A phenylalanine sits on a helix of the target, offering its aromatic ring to any binder that can cover it. Nearby, a second helix begins with a serine followed by a valine and a leucine. The target is an HPr domain-containing protein from an unclassified Geomicrobium, and the starting design is a helical minibinder of 71 residues.

Target sequence: MREAQIITIQLDENQTIFELSHCLSRYKSEVFVKKRVGGALYDVNLKSVLGLINLQLKNDDVVTVYAVGHDSREAVEAAVDFLS

Starting binder: GPSPVEIVIERLMSYIPPSYSPRIRARARRFLRRRLAANREALAFLLRRLDDPDFLRREIASLIEIVRAQD

Backbone model:
Amino acid sequence: MREAQIITIQLDENQTIFELSHCLSRYKSEVFVKKRVGGALYDVNLKSVLGLINLQLKNDDVVTVYAVGHDSREAVEAAVDFLS
Amino acid sequence: GPSPVEIVIERLMSYIPPSYSPRIRARARRFLRRRLAANREALAFLLRRLDDPDFLRREIASLIEIVRAQD
Repeated sequence: MREAQIITIQLDENQTIFELSHCLSRYKSEVFVKKRVGGALYDVNLKSVLGLINLQLKNDDVVTVYAVGHDSREAVEAAVDFLS
Repeated sequence: GPSPVEIVIERLMSYIPPSYSPRIRARARRFLRRRLAANREALAFLLRRLDDPDFLRREIASLIEIVRAQD
């Protein structure tokens, strides 16, 4: 099963992006964010702290969040709630 | 004793399959040293997950992808 949403990133000062990788560990689905930078499309596993460091998500970035797995809807909803 | 950065680096490096070249391993170590020294929050979250093998394997997959893309 696959679910996807397009969102604008909005994290407040009380959130750390790295907590997201821990929060998503309860879901069996793999969860990703796609971000276009110039002409390139980057695709990063949200369960990975190192992936998140490398992508450098910022507020106002427009990204696609998607997940693949049996609980993909719940996983996408959780990631979207965290990120927006 | 070893610094928190060194603890995380050695733990992650131990999960890299032996088939990866010395060049890939050296780039992985350099990336980790630079990024973890610069990001105390990321370091703290990694330190809390060092006993989770599935997490560490996922981190290694990301690390390898990152260092290969830098070429």

At the start, the binder's third helix lies against the target's Phe18, its second touches target Leu50 and Ile53, and its fourth runs past target Lys47, Ser48 and Val49. Each round mutates the parent, meaning the best design so far. All structures here, and all verdicts on whether a mutation strengthens, weakens or maintains binding, come from computation rather than measurement.

## Round 1: Leu47 and Ser62

Q: Binder Ser62 hydrogen-bonds to target Ser48, while binder Leu47 has no steady target contact. What happens on changing leucine 47 to phenylalanine and serine 62 to histidine?

A: The variant is predicted to bind more weakly, so the parent stays. His62 rests against Ser48 without the hydrogen bond, Phe47 finds no partner, and binder Arg58 loses its salt bridge to target Glu30. Histidine may be too bulky here, though the two mutations are not tested separately.

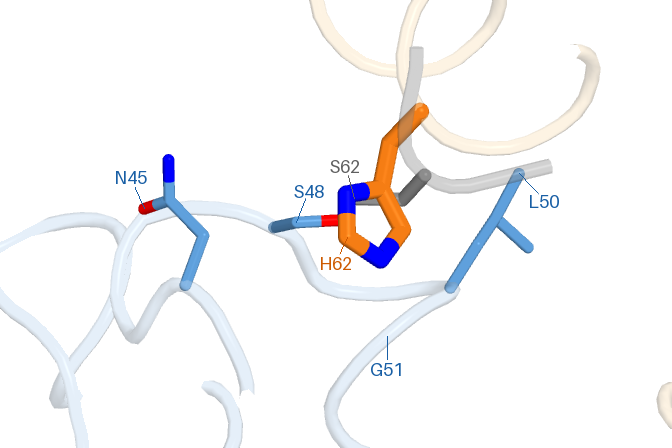
Serine 62 to histidine near target Ser48 and Leu50, with the old side chain in gray, the new one in orange and target residues in blue. These views use one predicted model apiece and draw its polar contacts as dashes; the text follows the consensus of the predictions, so the two can differ.

## Round 2: Glu41 and Ala42

Q: Both binder residues touch target Phe18, and Ala42 also meets target Ile53. How do glutamate 41 to arginine and alanine 42 to serine fare?

A: The pair is computed to be unfavorable and is dropped. Those contacts persist, and Arg41 even adds a salt bridge to target Glu13. One plausible cost is the serine hydroxyl, which sits between hydrophobic side chains that cannot replace its hydrogen bonds to water.

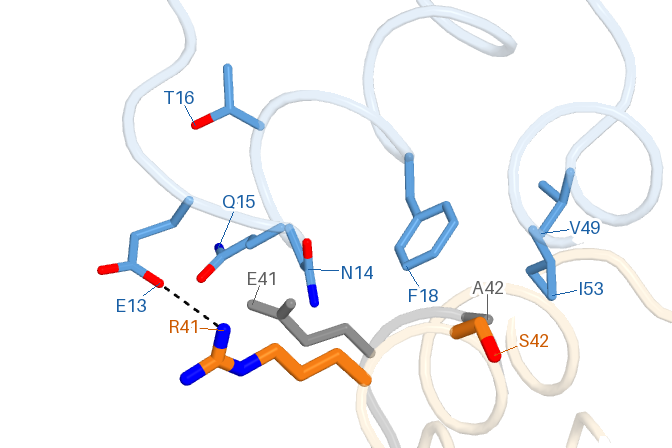
Glutamate 41 to arginine and alanine 42 to serine, with target Glu13, Phe18 and Ile53.

## Round 3: Arg35 and Gln70

Q: Binder Arg35 leans on target Ile53, and binder Gln70 makes no lasting contact. What comes of arginine 35 to tyrosine with glutamine 70 to tyrosine?

A: The predicted effect is negative, and neither is kept. Tyr35 still reaches Ile53 and Tyr70 stays unengaged, but contacts slip elsewhere, including binder Asn39 with target Phe18 and binder Leu46 with target Val49. A rigid ring at 35 may nudge the binder out of position.

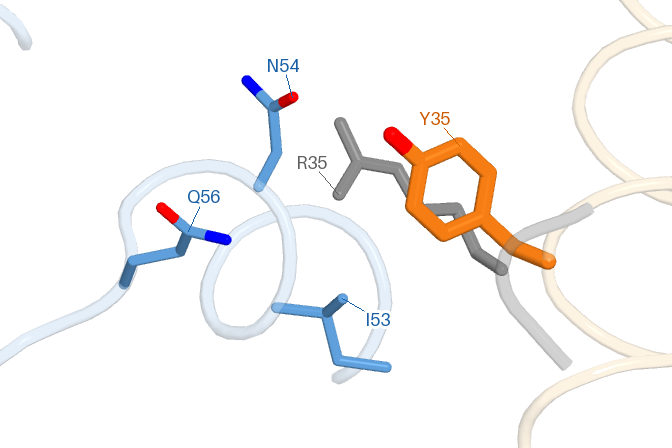
Arginine 35 to tyrosine beside target Ile53, Asn54 and Gln56.

## Round 4: Arg49 and Arg58

Q: Binder Arg49 grazes target His22 and Ser25, while binder Arg58 pairs with target Glu30 and lies against Asn45 and Lys47. What about arginine 49 to serine plus arginine 58 to aspartate?

A: This design is predicted to bind more weakly and is set aside. Neither new residue holds a target contact. Both are probably too short, and aspartate also brings a negative charge toward Glu30.

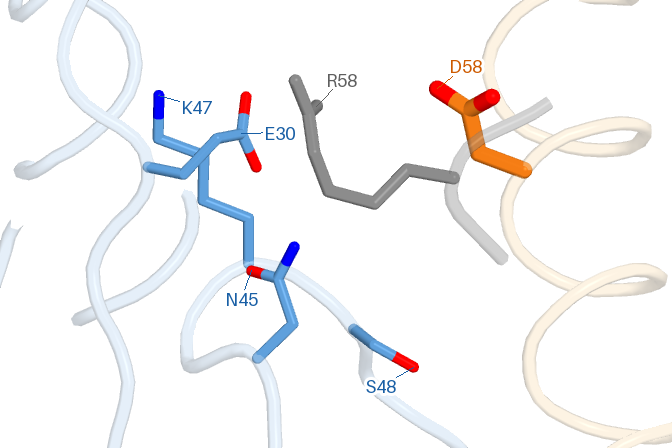
Arginine 58 to aspartate, with target Glu30, Asn45 and Lys47.

## Round 5: Arg58 and Glu59

Q: Next to the salt-bridging Arg58, binder Glu59 hydrogen-bonds to target Ser48 and the backbone of Val49 and Leu50. What follows from arginine 58 to isoleucine and glutamate 59 to lysine?

A: The predicted effect is strongly negative, and the parent stands. No reliable bound structure emerges. A carboxylate suits the exposed backbone NH groups at the start of a helix, so lysine at 59 is a likely culprit, although it is not tested alone.

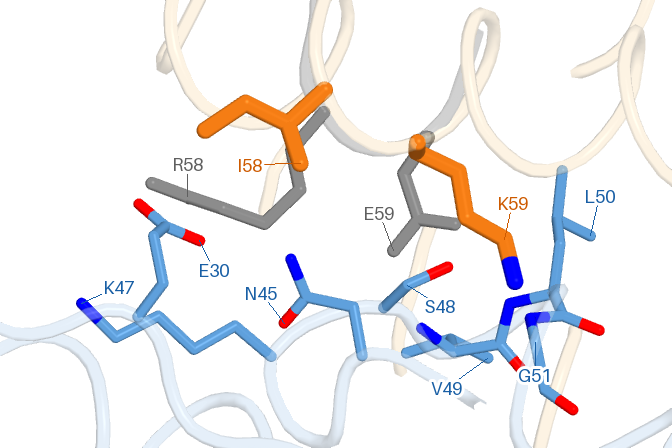
Arginine 58 to isoleucine and glutamate 59 to lysine, laid onto the parent's pose near target Glu30, Ser48, Val49 and Leu50.

## Round 6: Ala42

Q: The methyl group of binder Ala42 nestles against target Phe18 and Ile53. What does alanine 42 to aspartate do?

A: It is computed to be highly unfavorable and is discarded. The binder can no longer be placed with confidence, probably because burying a charge against this hydrophobic patch is costly. That reading also fits the milder setback with serine in round 2.

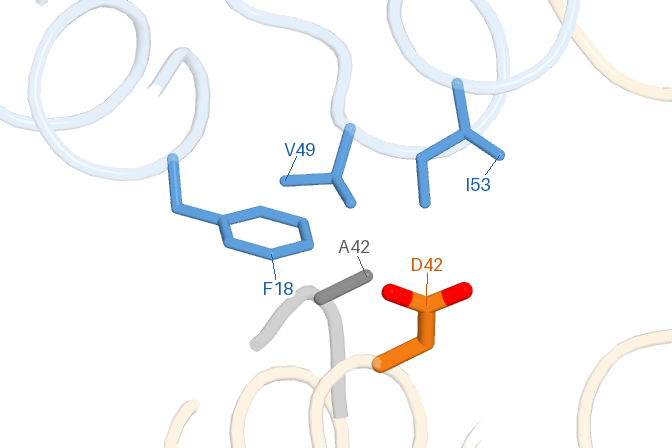
Alanine 42 to aspartate among target Phe18, Val49 and Ile53.

## Round 7: Glu41

Q: Binder Glu41 also lies against target Phe18. How does glutamate 41 to valine compare?

A: Predicted binding is essentially unchanged, so the parent is retained. Val41 touches target Thr16 as well as Phe18. The negative charge appears dispensable here.

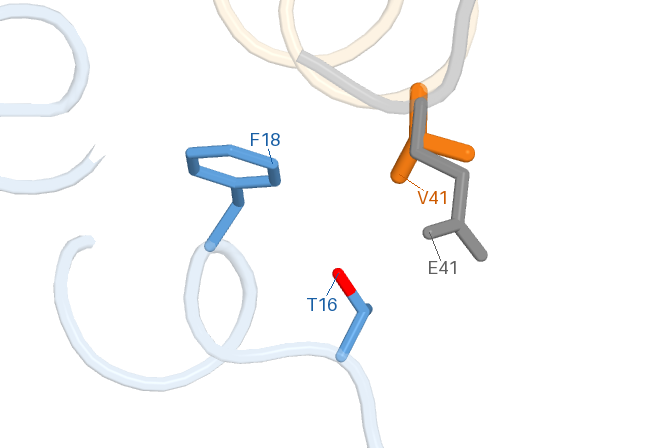
Glutamate 41 to valine next to target Thr16 and Phe18.

## Round 8: Glu41 and Ile66

Q: With binder Glu41 on target Phe18 and binder Ile66 on target Asn54, what is the effect of glutamate 41 to lysine and isoleucine 66 to alanine?

A: The pair is computed to be roughly neutral and is not carried forward. Lys41 keeps the Phe18 contact, Ala66 only brushes Asn54, and binder Leu63 loses touch with target Leu50. Unless the effects cancel, neither the charge at 41 nor the bulk of Ile66 contributes much.

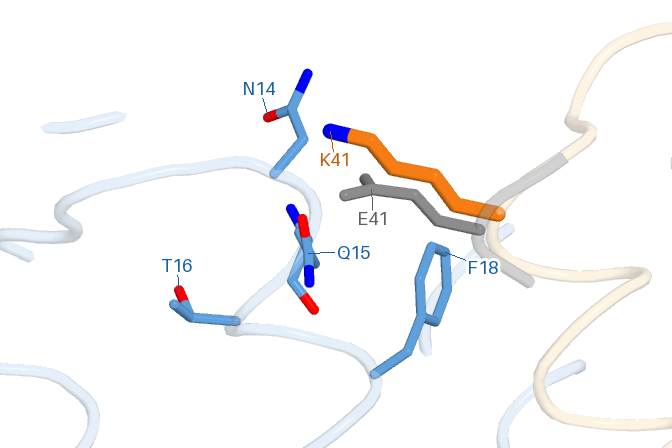
Glutamate 41 to lysine, with target Gln15, Thr16 and Phe18.

## Round 9: Glu59 and Gln70

Q: Binder Glu59 hydrogen-bonds to target Ser48, Val49 and Leu50, whereas binder Gln70 has no regular partner. Where do glutamate 59 to aspartate and glutamine 70 to leucine lead?

A: The variant is predicted to bind far more weakly and is rejected. Its placement on the target is uncertain. Aspartate keeps the charge but is one carbon shorter, so if position 59 is responsible, reach matters along with charge.

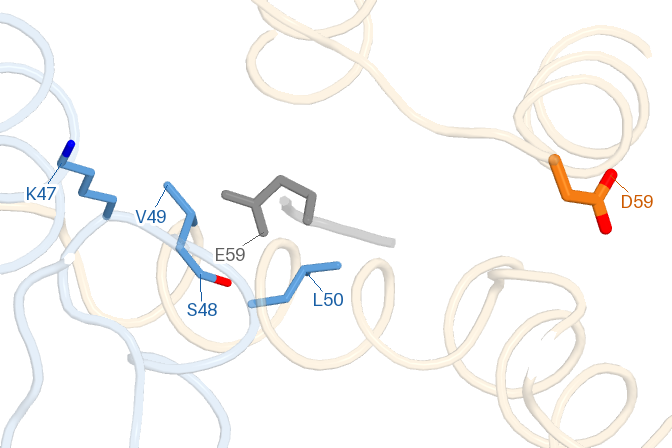
Glutamate 59 to aspartate, overlaid on the parent's pose by target Ser48, Val49 and Leu50.

## Round 10: Phe31 and Arg49

Q: Binder Phe31 skims target Leu50 and Asn54, much as binder Arg49 skims target His22 and Ser25. How do phenylalanine 31 to tyrosine and arginine 49 to isoleucine turn out?

A: Their predicted effect is negative, leaving the parent in place. Tyr31 only grazes Asn54, Ile49 holds no contact, and binder Arg35 leaves target Ile53. Binder Phe45 and Ile66 gain contacts, however, so the structure offers no clear explanation.

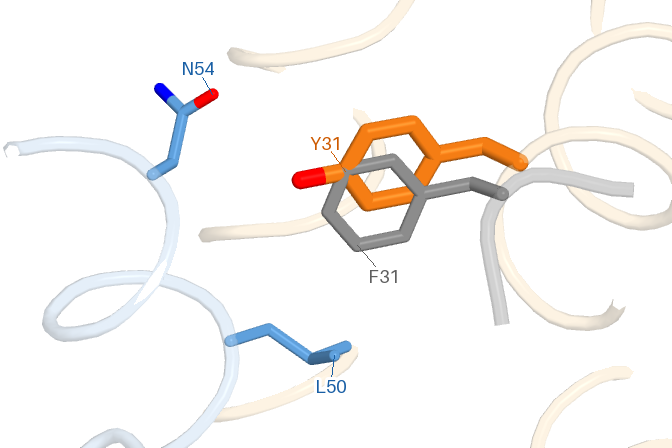
Phenylalanine 31 to tyrosine near target Leu50 and Asn54.

## Round 11: Ile9

Q: Ile9, in the binder's first helix, has no steady contact with the target. What does isoleucine 9 to valine change?

A: Binding is predicted to stay about the same, and the parent remains. Val9 is also off the interface, and the fold presumably tolerates losing one carbon.

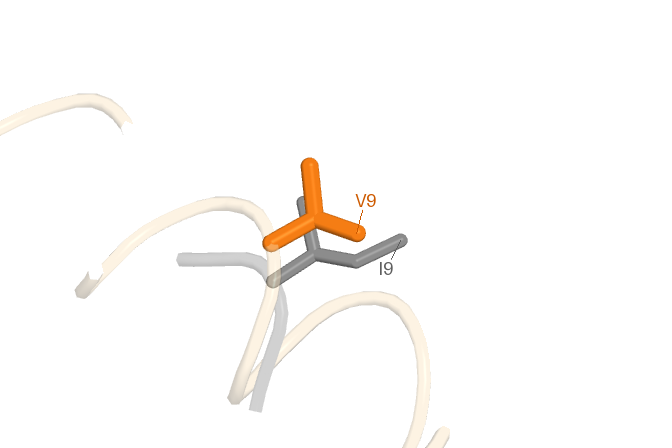
Isoleucine 9 to valine, with no target residue close enough to draw.

## Round 12: Arg58 and Leu63

Q: Binder Arg58 contacts target Glu30, Asn45 and Lys47, and binder Leu63 rests on target Leu50. What happens with arginine 58 to methionine and leucine 63 to isoleucine?

A: Together they are computed to be very unfavorable, and both are dropped. There is no dependable complex to inspect. Methionine gives up the salt bridge and isoleucine's branching may disturb helix packing, but their shares cannot be separated.

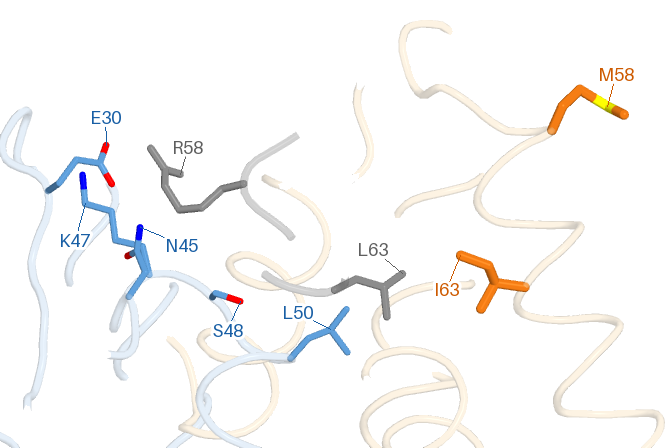
Arginine 58 to methionine and leucine 63 to isoleucine, placed on the parent's pose with target Glu30, Lys47 and Leu50.

## Round 13: Arg35

Q: Binder Arg35 lies along target Ile53. How does arginine 35 to lysine fare?

A: The predicted effect is negligible, so arginine stays. Lys35 makes the same contact, which suggests that arginine's guanidinium group is not needed for it.

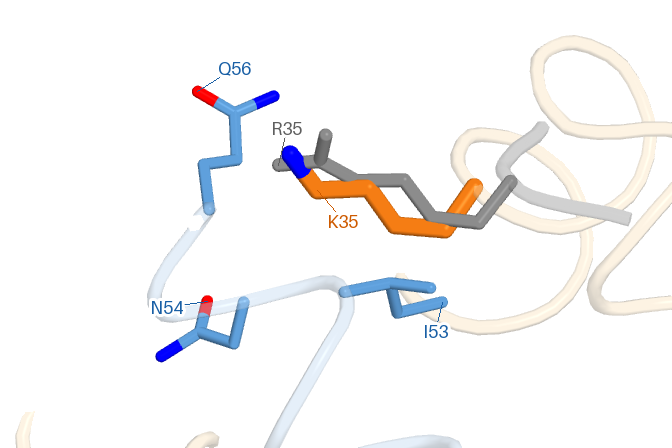
Arginine 35 to lysine alongside target Ile53 and Asn54.

## Round 14: Phe31 and Arg35

Q: Binder Phe31 only just reaches target Leu50 and Asn54, while binder Arg35 touches target Ile53. What comes of phenylalanine 31 to tryptophan with arginine 35 to asparagine?

A: The variant is predicted to bind more tightly and becomes the parent. Trp31 settles against Leu50, Ile53 and Asn54, and Asn35 keeps the Ile53 contact. The larger ring plausibly covers hydrophobic surface that phenylalanine leaves open, though the gain belongs to the pair.

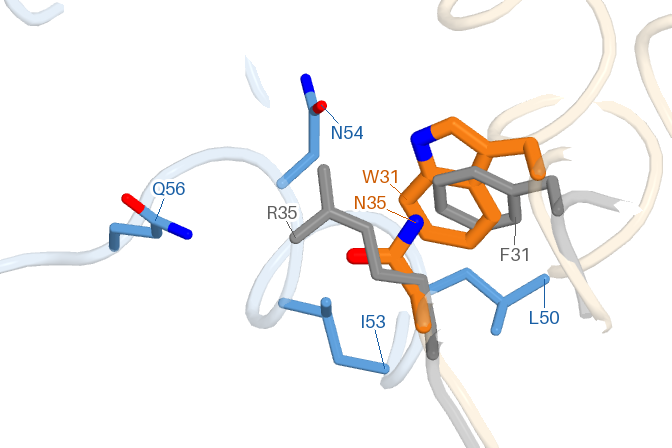
Phenylalanine 31 to tryptophan and arginine 35 to asparagine, with target Leu50, Ile53 and Asn54.

## Round 15: Trp31 and Arg58

Q: Binder Trp31 now covers target Leu50, Ile53 and Asn54, and binder Arg58 still pairs with target Glu30. What about tryptophan 31 to leucine and arginine 58 to histidine?

A: This design is predicted to bind much more weakly and is not kept. No trustworthy pose is found. Leucine probably covers less of the patch, and histidine is unlikely to preserve the salt bridge, so either could contribute.

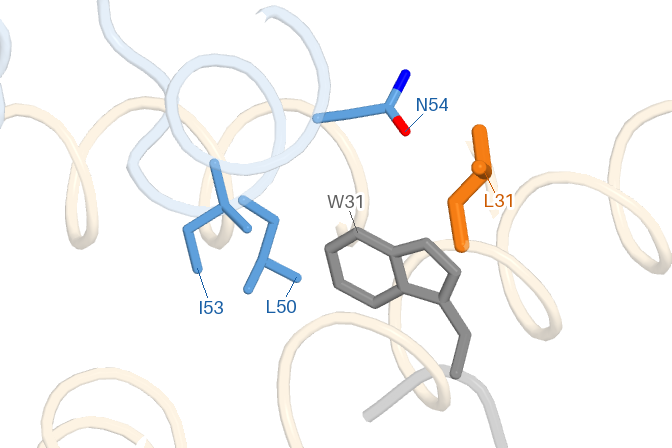
Tryptophan 31 to leucine, superimposed on the parent's pose near target Leu50, Ile53 and Asn54.

## Round 16: Ile66

Q: Binder Ile66 sits against target Asn54. What does isoleucine 66 to glutamine do?

A: It is computed to be favorable and joins the parent. Gln66 hydrogen-bonds to the backbone of target Leu50, and binder Ser62 takes over from Leu63 in touching that leucine. The likely benefit is an amide that can satisfy a backbone group, which isoleucine cannot do.

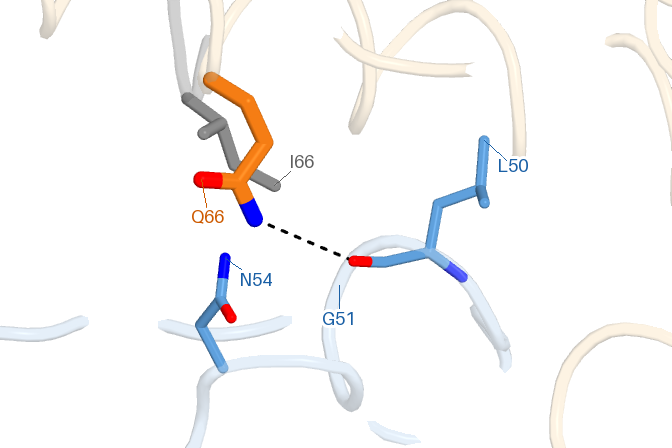
Isoleucine 66 to glutamine beside target Leu50, Gly51 and Asn54.

## Round 17: Glu41 and Arg58

Q: In this parent, binder Glu41 hydrogen-bonds to target Thr16 and touches Phe18, while binder Arg58 pairs with target Glu30 and contacts Asn45, Lys47 and Ser48. What follows from glutamate 41 to valine and arginine 58 to isoleucine?

A: The predicted effect is positive, and both are kept. Val41 stays on Phe18, and Ile58 lies against Lys47 and Ser48. Binder Leu46 now reaches target Leu50, and binder Arg49 hydrogen-bonds to target Ser21.

Removing a positive charge beside Lys47 while keeping close packing may outweigh the lost salt bridge. Charge relief alone seems insufficient, given the variants with aspartate, methionine and histidine, though each carries a second mutation. Valine's neutral result in round 7 points toward Ile58, but comes from a different parent.

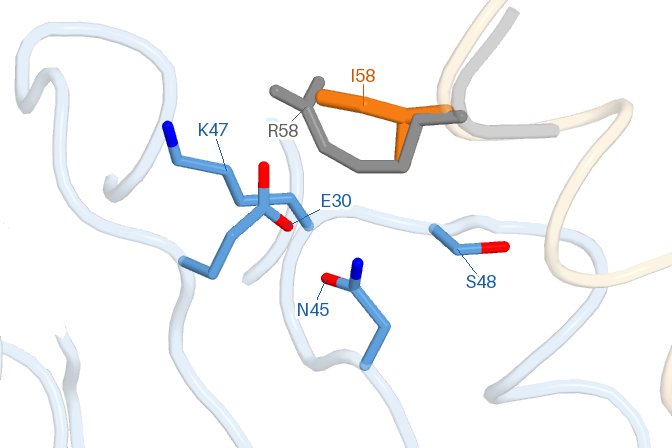
Arginine 58 to isoleucine, with target Glu30, Lys47 and Ser48.

## The resulting design

The best design is the one from round 17, which is predicted to bind far more tightly than the start. It carries phenylalanine 31 to tryptophan, arginine 35 to asparagine, glutamate 41 to valine, arginine 58 to isoleucine and isoleucine 66 to glutamine.

Final binder: GPSPVEIVIERLMSYIPPSYSPRIRARARRWLRRNLAANRVALAFLLRRLDDPDFLRIEIASLIEQVRAQD

Its interface is modelled with confidence, though some details shift. Binder Asn35 adds a hydrogen bond to target Asn54, binder Trp31 keeps a firm contact only with target Leu50, and the Gln66 hydrogen bond is no longer a steady feature, which leaves that explanation tentative.

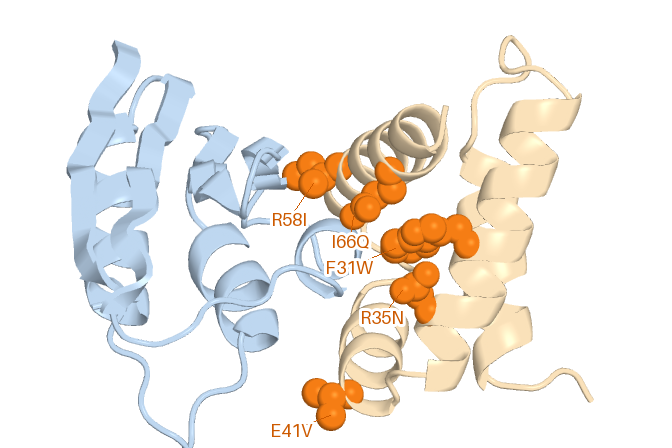
The final complex, with the target in pale blue, the binder in pale orange and side chains that differ from the start as orange spheres.

## What this target wants

The predictions favor a glutamate at binder position 59, long enough to hydrogen-bond to target Ser48 and the backbone of Val49 and Leu50, with a small serine at binder position 62 also engaging Ser48. Around this polar anchor they favor hydrophobic cover. Binder Ala42 and Phe45 meet target Phe18, while binder Trp31, Leu32, Leu46 and Phe55 cover target Val49 and Leu50. Of these, only positions 31 and 42 are tested by mutation.

At the binder's edges, the best-ranked combination has asparagine at 35, isoleucine at 58 and glutamine at 66, and it retains Arg49. Position 41 appears to accept either charge or a small hydrophobic side chain.

The clearest thing to avoid is aspartate at binder position 42, and probably any polar group there. With less certainty, because the mutations come in pairs, the predictions also disfavor shortening Glu59 or reversing its charge, placing rings at 35 or 62, and shrinking Trp31 to leucine.